Scientist: The target is a DUF3000 domain-containing protein from Actinomycetes.

Target sequence: MTDSSLTGSPQDPKPAVPDRFAEALLSMRHATRPRGLILDEVPAPRRLAPYAAALTAETAETSSDTPMASGKFIVLHDPAGQEAWDGDLRLVVMTRSRLDEEAGTDPLLGSAAWSWLTDALHGAGAGYRALVGTVTRVLSETFGGLELDDSCAHAEVRASWSPTTPDLTPHLEAWYELIHVAAGHEPEIATPIELASVVR

Starting nanobody sequence: QVQLQESGGGLVQAGGSLRLSCAASAALSDFDFVGWYRQAPGKERAAAAAALGETSTYAADSVKGRFTISRDNAKNTVYLQMNSLKPEDTAVYYCAAGRFLLPDDDYWGQGTQVTVSS

Here is the predicted structure of the unmutated complex.
């Protein structure tokens, strides 16, 4: 499926995508649409892989004109594969959420936020390998009469993993659930994936 | 404000062929995704075939090998060639166009009926 007219002409039409990447993108299109999220497709960084696509999300719910939670979901494909991915597809995700100051000082916040991610992946049935990431909390203190908006604490979950299949529907749905929980809401995706059916 | 208009539907006997057309009021090169969905009586709308970019295509398992999507950018028209039609292909067929990942902002046609008689 190579054609020099797809790569060399001025005013080229949209570039061809490899079949494996197309399969992944189509599976994302078919994911259940979340309530309460404002989604946008944005340009992906080109330096991470030969093929990439990206979504942003933010909650429609805000405090002080800032979303309660927001994030980015990046899908990467390298037909040659990358050793660090153990494969040819990679997902890179970040989720940022506002915290009240007491939640920001909870010593269990990091492990709790990480479990929101892993619970969402397991609850959605999103098979993965090589999951890595960080939870970062930011606490701001002000002095000398400087006032900040009520965003003096927030958390960021940054993660990447390799999906076990090009069916990305459950991975995208897990990310939507992570944002929902990070915004302070109860989990919504447990019904089709009961604990007894997904344990192991 | 893009308009999509399907045509080419109709009644056909099992084993026959039809070609559906979807005319767009904007350049097809403005879209990352163009696809055909169908809705059979009593069922939910489902993707039948799609094109991403110029050359990558998808077809649902139930139509793979029988349906072929193509485009003519000069005419701003997307085609669905349907061969070896079966009664279960009976549905309203809709054209949709949009970006790669988000169907929320897709433009949709009004639909064209395909009826396959046994």
């Amino acid at each position: 499926m190579t054609d020099s007219s797809l790569t060399g002409s001025p005013q080229d039409p949209k570039p061809a995508v490899p079949d494996r990447f197309a399969e992944a993108l189509l599976s994302m299109r078919h994911a259940t649409r979340p309530r309460g999220l404002i989604l946008d497709e944005v340009p992906a960084p080109r330096r991470l892989a030969p093929y990439a696509a990206a979504l942003t999300a933010e909650t429609a719910e805000t405090s002080s004109d800032t979303p309660m939670a927001s994030g980015k979901f990046i899908v990467l494909h390298d037909p040659a594969g990358q050793e660090a991915w153990d494969g040819d597809l990679r997902l890179v995700v970040m989720t940022r959420s506002r915290l009240d100051e007491e939640a920001g000082t909870d010593p269990l916040l990091g492990s709790a936020a990480w479990s929101w991610l892993t619970d969402a992946l397991h609850g959605a049935g999103a098979g993965y390998r090589a999951l890595v990431g960080t939870v970062t909390r930011v606490l701001s203190e002000t002095f000398g009469g400087l006032e900040l908006d009520d965003s003096c604490a927030h958390a960021e979950v940054r993660a990447s993993w390799s999906p076990t299949t090009p069916d990305l529907t459950p991975h995208l749905e897990a990310w939507y659930e992570l944002i929902h929980v990070a915004a302070g809401h109860e989990p919504e995706i447990a019904t089709p994936i009961e604990l007894a059916s997904v344990v192991r | 404000q893009v308009q999509l208009q399907e045509s080419g539907g109709g009644l056909v006997q099992a084993g026959g062929s039809l070609r559906l057309s979807c005319a767009a009021s904007a350049a097809l090169s403005d879209f990352d995704f163009v696809g055909w969905y169908r809705q059979a009586p009593g069922k939910e709308r489902a993707a039948a075939a799609a094109a991403l970019g110029e050359t990558s295509t998808y077809a649902a398992d139930s139509v793979k090998g029988r349906f072929t999507i193509s485009r003519d950018n000069a005419k701003n028209t997307v085609y669905l060639q349907m061969n070896s039609l079966k009664p279960e292909d009976t549905a309203v067929y809709y054209c949709a166009a949009g970006r790669f990942l988000l169907p929320d902002d897709d433009y949709w046609g009004q639909g064209t009926q395909v009826t396959v008689s046994s």

Colleague: Every structure and binding effect here is computed, so treat each as a plausible guess rather than a measurement.

Scientist: The first candidate combines F33M and D106E. The binder's Phe33, in CDR1, rests against target Leu26 and Arg29, and its Asp106, in CDR3, forms a salt bridge with that arginine. Would these substitutions hurt how it sticks?

Colleague: Yes, they're predicted to hurt badly, so the starting design remains the template we build on. No reliable binding arrangement emerges, and neither substitution can be blamed separately.

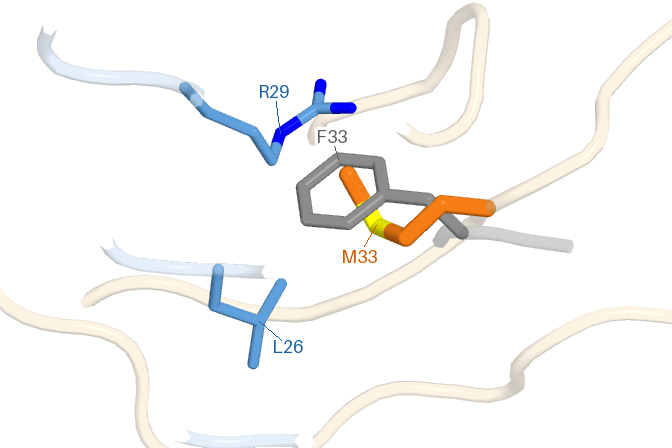
F33M beside target Leu26 and Arg29, with the old side chain gray, the new one orange and target residues blue. In every panel, a dashed line is a polar contact in that particular model; the text counts only contacts that most of the models share.

Scientist: Say whether S29V with D106L hurts or helps. Binder Ser29, in CDR1, only grazes target Lys14, while Asp106 has its salt bridge.

Colleague: It hurts predicted binding severely, and the binder's placement is again uncertain. Leucine cannot pair with target Arg29's charge, which may matter, but S29V could contribute too.

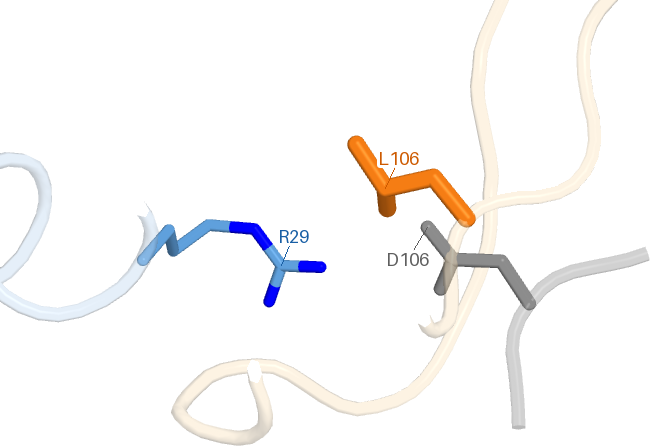
D106L with target Arg29.

Scientist: Does D106A alone, at that same bridging position, disrupt association?

Colleague: Yes, modelled association is heavily disrupted, leaving no trustworthy pose. This isolates position 106 and suggests that its carboxylate anchors the binder to target Arg29. The template keeps aspartate.

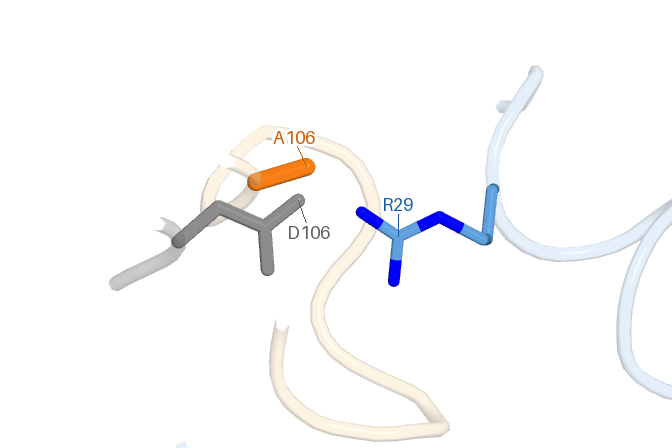
D106A with target Arg29.

Scientist: I'm deciding whether to order F100G with P103G, both in CDR3. Phe100 lies against target Val17 and Leu25, and its backbone hydrogen-bonds to target Arg29 and Glu41. Pro103 leans on that arginine. Better or worse?

Colleague: Better; predicted binding improves, and this becomes the template. Gly100 keeps the backbone bond to Arg29, which Gly103 only brushes. The binder shifts, its framework Tyr37 now contacting and hydrogen-bonding to target His30, and its Tyr58 meeting target Glu23. Binder Leu52 leaves target Leu26, and binder Asp32 loses both a salt bridge to target Lys14 and an unfavorable proximity to target Glu41. A more flexible loop may let the binder settle along the target's helix, though neither glycine can take sole credit.

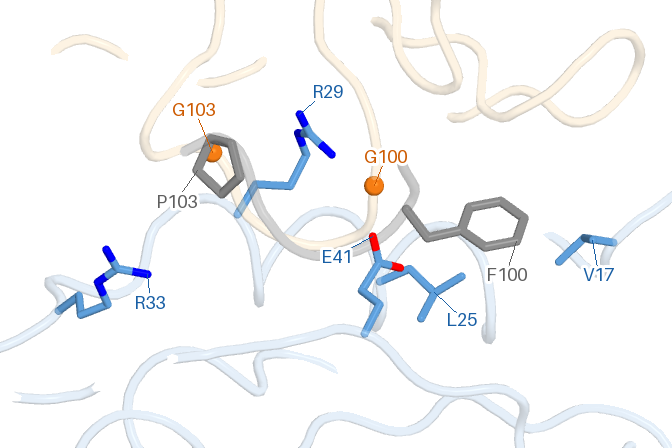
F100G and P103G with target Val17, Leu25, Arg29, Arg33 and Glu41.

Scientist: Asp32, in CDR1, now has no stable target partner. Would you expect D32N to loosen the hold?

Colleague: Yes, the predicted hold loosens, so Asp32 stays. Asparagine skims target Lys14 and Glu41, the binder moves, and its Leu101 loses target Ala53. The charge might help orient the binder without a fixed partner.

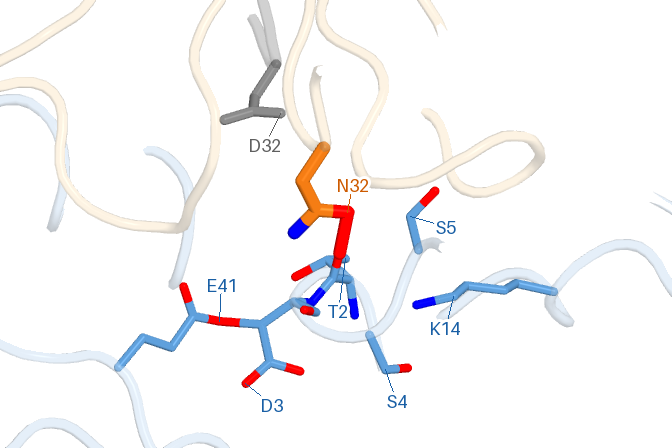
D32N with target residues including Asp3, Lys14 and Glu41.

Scientist: Thr57, in CDR2, makes only glancing contact with target Asp19 and Ala22. Would T57L hurt how the binder sticks?

Colleague: Yes, it's predicted to hurt a great deal, and it is dropped. Leucine just reaches Asp19. Binder Ser56 loses its hydrogen bond to the target's Val17 backbone, and binder Leu101 loses target Ala53, so the damage may be indirect.

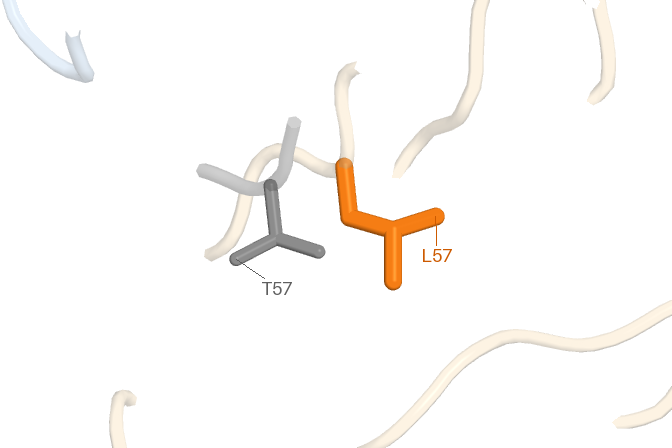
T57L, with no target residue near enough to draw.

Scientist: Nearby in CDR2, Thr55 lightly touches target Pro15 and Ala16. Say whether T55N hurts or helps.

Colleague: It helps in the prediction and joins the template. Asn55 hydrogen-bonds to the backbone of target Lys14 and sits against Ala16. Its amide reaches farther than threonine's hydroxyl, which probably suits the exposed backbone of this target loop.

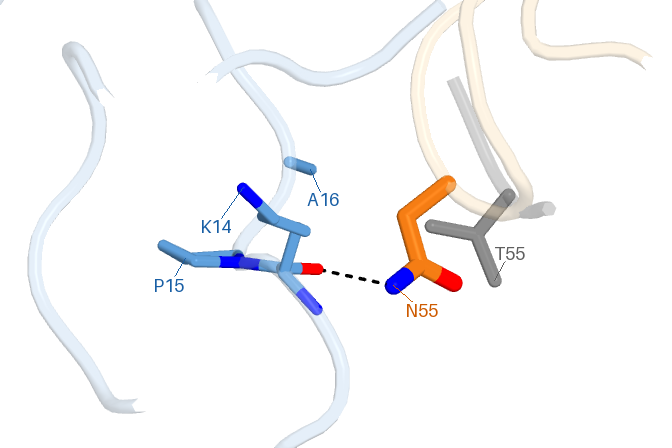
T55N with target Lys14, Pro15 and Ala16.

Scientist: Does F33I disrupt association? The binder's phenylalanine still rests on target Leu26 and Arg29.

Colleague: Yes, computed association weakens, so Phe33 stays. Isoleucine touches both residues, and contacts appear elsewhere, including a salt bridge from binder Lys64 to target Asp19. However, binder Tyr37 loses its hydrogen bond to target His30, and binder Ala50 loses Leu26. A flat ring may seat this helix better than a branched side chain does.

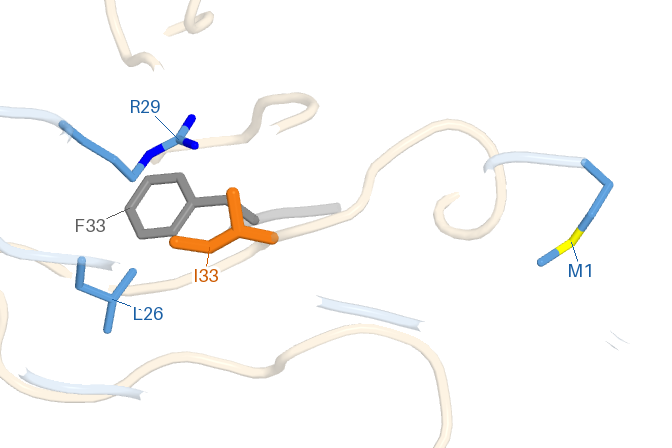
F33I with target Met1, Leu26 and Arg29.

Scientist: Suppose I order D32N on the template that now carries Asn55. Asp32 still lacks a lasting target contact. Better or worse?

Colleague: Much worse; predicted binding drops, and the template stands. Asn32 finds no steady partner either, the pose changes, and binder Tyr37 comes away from target His30. Local contacts don't explain this, though the binder moves both times this charge is removed.

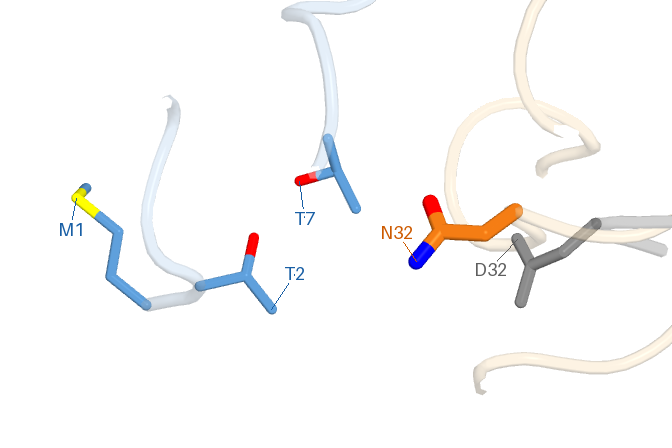
D32N with target Met1, Thr2 and Thr7.

Scientist: Leu52, in CDR2, sits against target Ala22. Would you expect L52K to loosen the hold?

Colleague: Yes, it should loosen sharply, so it isn't kept. Lysine only grazes target Leu25, and the shifted binder loses hydrogen bonds from its Tyr37 to target His30 and from its Leu102 backbone to target Arg29. A charge is probably costly beside this nonpolar face of the helix.

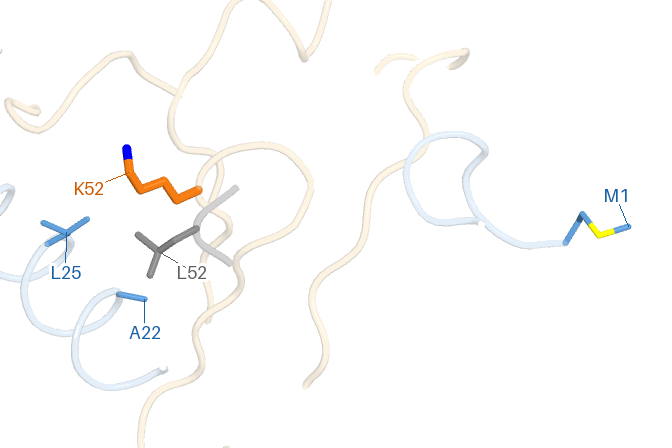
L52K with target Met1, Ala22 and Leu25.

Scientist: Would L52V, at that same contact with target Ala22, hurt how it sticks?

Colleague: No, likely no real effect on predicted binding, and Leu52 stays. Valine preserves the contact, suggesting that a smaller hydrophobic residue suffices. Additions elsewhere, such as binder Phe33 meeting target Leu25, bring no clear benefit.

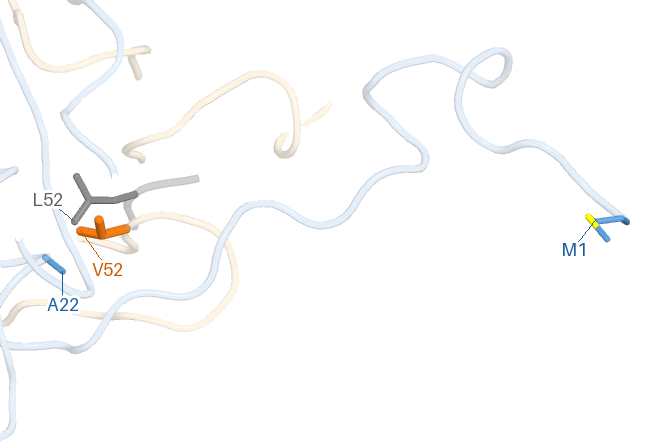
L52V with target Met1 and Ala22.

Scientist: In CDR3, Leu102 nestles against target Leu39 and Leu55, with its backbone hydrogen-bonded to target Arg29. Say whether L102T hurts or helps.

Colleague: It's predicted to help, and this candidate becomes the template. Threonine keeps those contacts, while binder Leu101 gains target Met28 and binder Asp104 hydrogen-bonds to the backbone of target Arg33. The shorter side chain may let its neighbors settle, with its methyl group still offering a nonpolar surface.

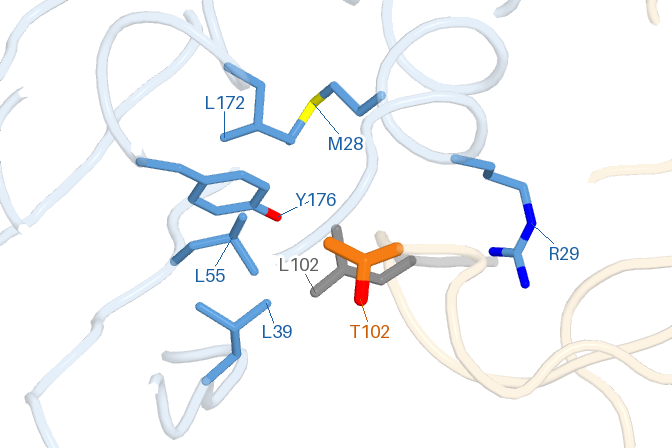
L102T with target Met28, Arg29, Leu39, Leu55, Leu172 and Tyr176.

Scientist: Binder Gly100 holds target Arg29 through a backbone hydrogen bond. Does G100S disrupt association?

Colleague: Yes, predicted association is severely disrupted, so glycine stays. There is no dependable pose to interpret. The remodelled loop may need glycine's small size or backbone freedom, although the starting loop accommodates phenylalanine here.

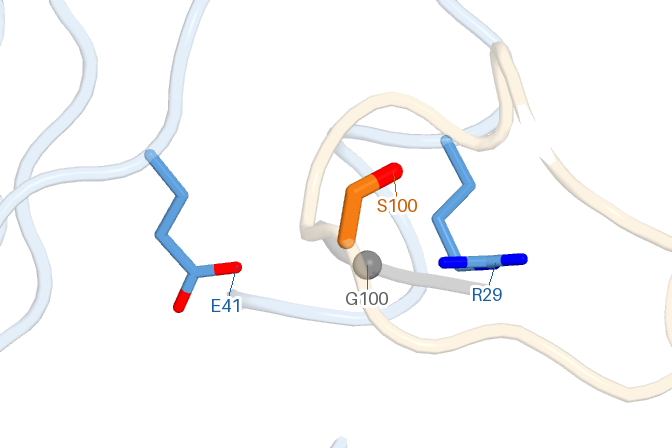
G100S with target Arg29 and Glu41.

Scientist: I'm considering ordering T57Y. Binder Thr57 still just brushes target Asp19 and Ala22. Better or worse than the template?

Colleague: Neither; predicted binding is about the same, and Thr57 stays. Tyrosine skims Ala22. Among other changes, binder Leu52 trades Ala22 for target Leu25 and Leu26, and binder Asn55 trades its bond to target Lys14 for a backbone pairing with target Val17. These exchanges may cancel out. Since tyrosine is tolerated, bulk alone cannot explain leucine's result here.

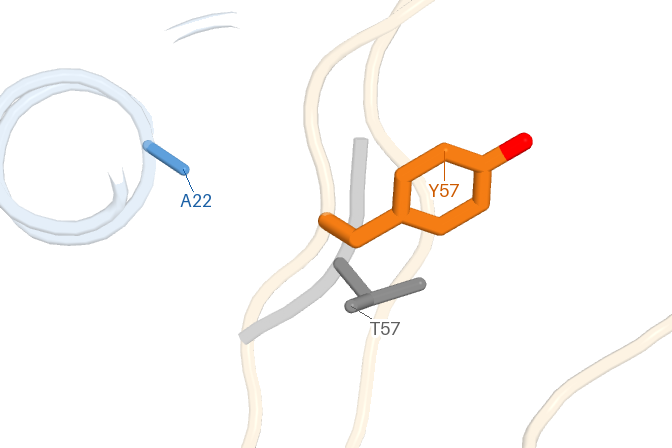
T57Y with target Ala22.

Scientist: Ser56, in CDR2, hydrogen-bonds to the backbone of target Val17. Would you expect S56T to loosen the hold?

Colleague: No, the modelled hold is essentially unchanged, and the template keeps serine. Threonine rests against target Val17 and Ala22 without that bond. Binder Leu52 moves to target Leu25 and Leu26, while binder Asn55 loses target Lys14 and Ala16. Added nonpolar contact plausibly offsets the lost hydrogen bonds.

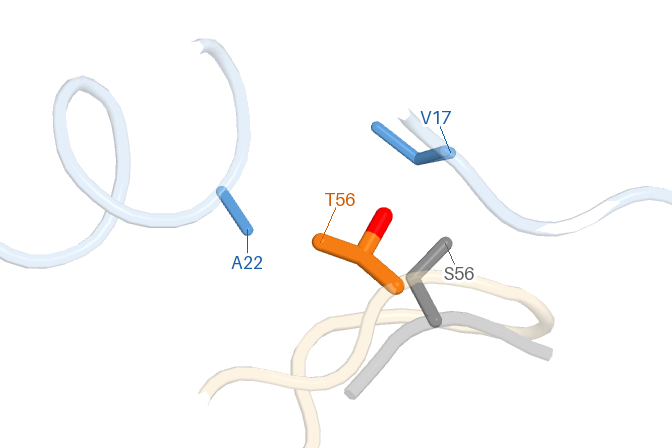
S56T with target Val17 and Ala22, the old binder overlaid on the new pose.

Scientist: Binder Asp106 still forms its salt bridge with target Arg29. Would D106G hurt how this template sticks?

Colleague: Yes, it's predicted to hurt greatly, so it is discarded. Glycine hardly reaches Arg29, and the binder repositions. Its Tyr37 hydrogen-bonds to the target's Leu26 backbone instead of His30, and its Leu52 and Asn55 lose their links to target Ala22 and Lys14. The salt bridge apparently still matters in the remodelled interface.

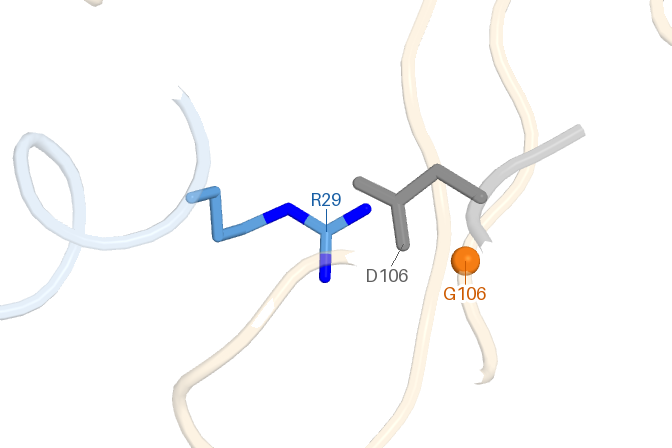
D106G with target Arg29.

Scientist: Which design comes out best overall?

Colleague: The one carrying T55N, F100G, L102T and P103G. It is predicted to bind far better than the start, with a confidently modelled interface.

Final sequence: QVQLQESGGGLVQAGGSLRLSCAASAALSDFDFVGWYRQAPGKERAAAAAALGENSTYAADSVKGRFTISRDNAKNTVYLQMNSLKPEDTAVYYCAAGRGLTGDDDYWGQGTQVTVSS

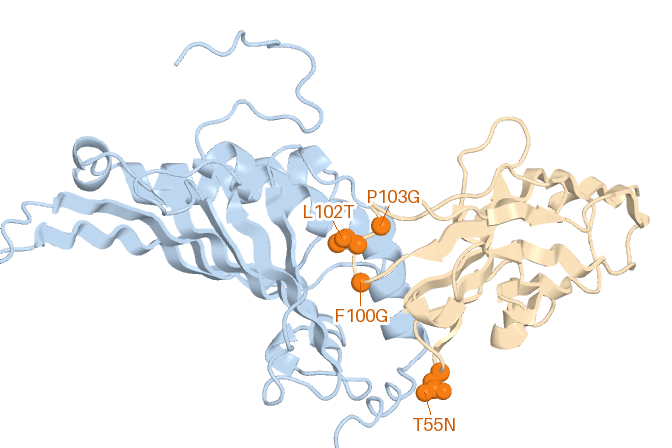
The final complex, with the target pale blue, the binder pale orange and side chains that differ from the start as orange spheres.

Scientist: So what does this target want from a binder?

Colleague: The predictions favor surrounding target Arg29 with the binder's Asp106 carboxylate, its Phe33 ring and backbone hydrogen bonds from CDR3. In that loop, they favor glycines at 100 and 103 together, a compact threonine at 102, and keeping hydrophobic Leu101 against target Met28, Glu41, Ala53 and Leu55.

In CDR2, they favor leucine or valine at 52 beside target Ala22, an amide at 55 to reach the target's backbone, and serine or threonine at 56. Binder Tyr37, Tyr58, Lys64 and Asp104 meet target His30, Glu23, Asp19 and Arg33, respectively, though like Leu101 they are never varied.

The predictions argue against replacing binder Asp106 or Gly100, and against lysine at 52, isoleucine at 33, leucine at 57 or asparagine at 32. The last two show that a position with little direct target contact can still matter greatly to predicted binding.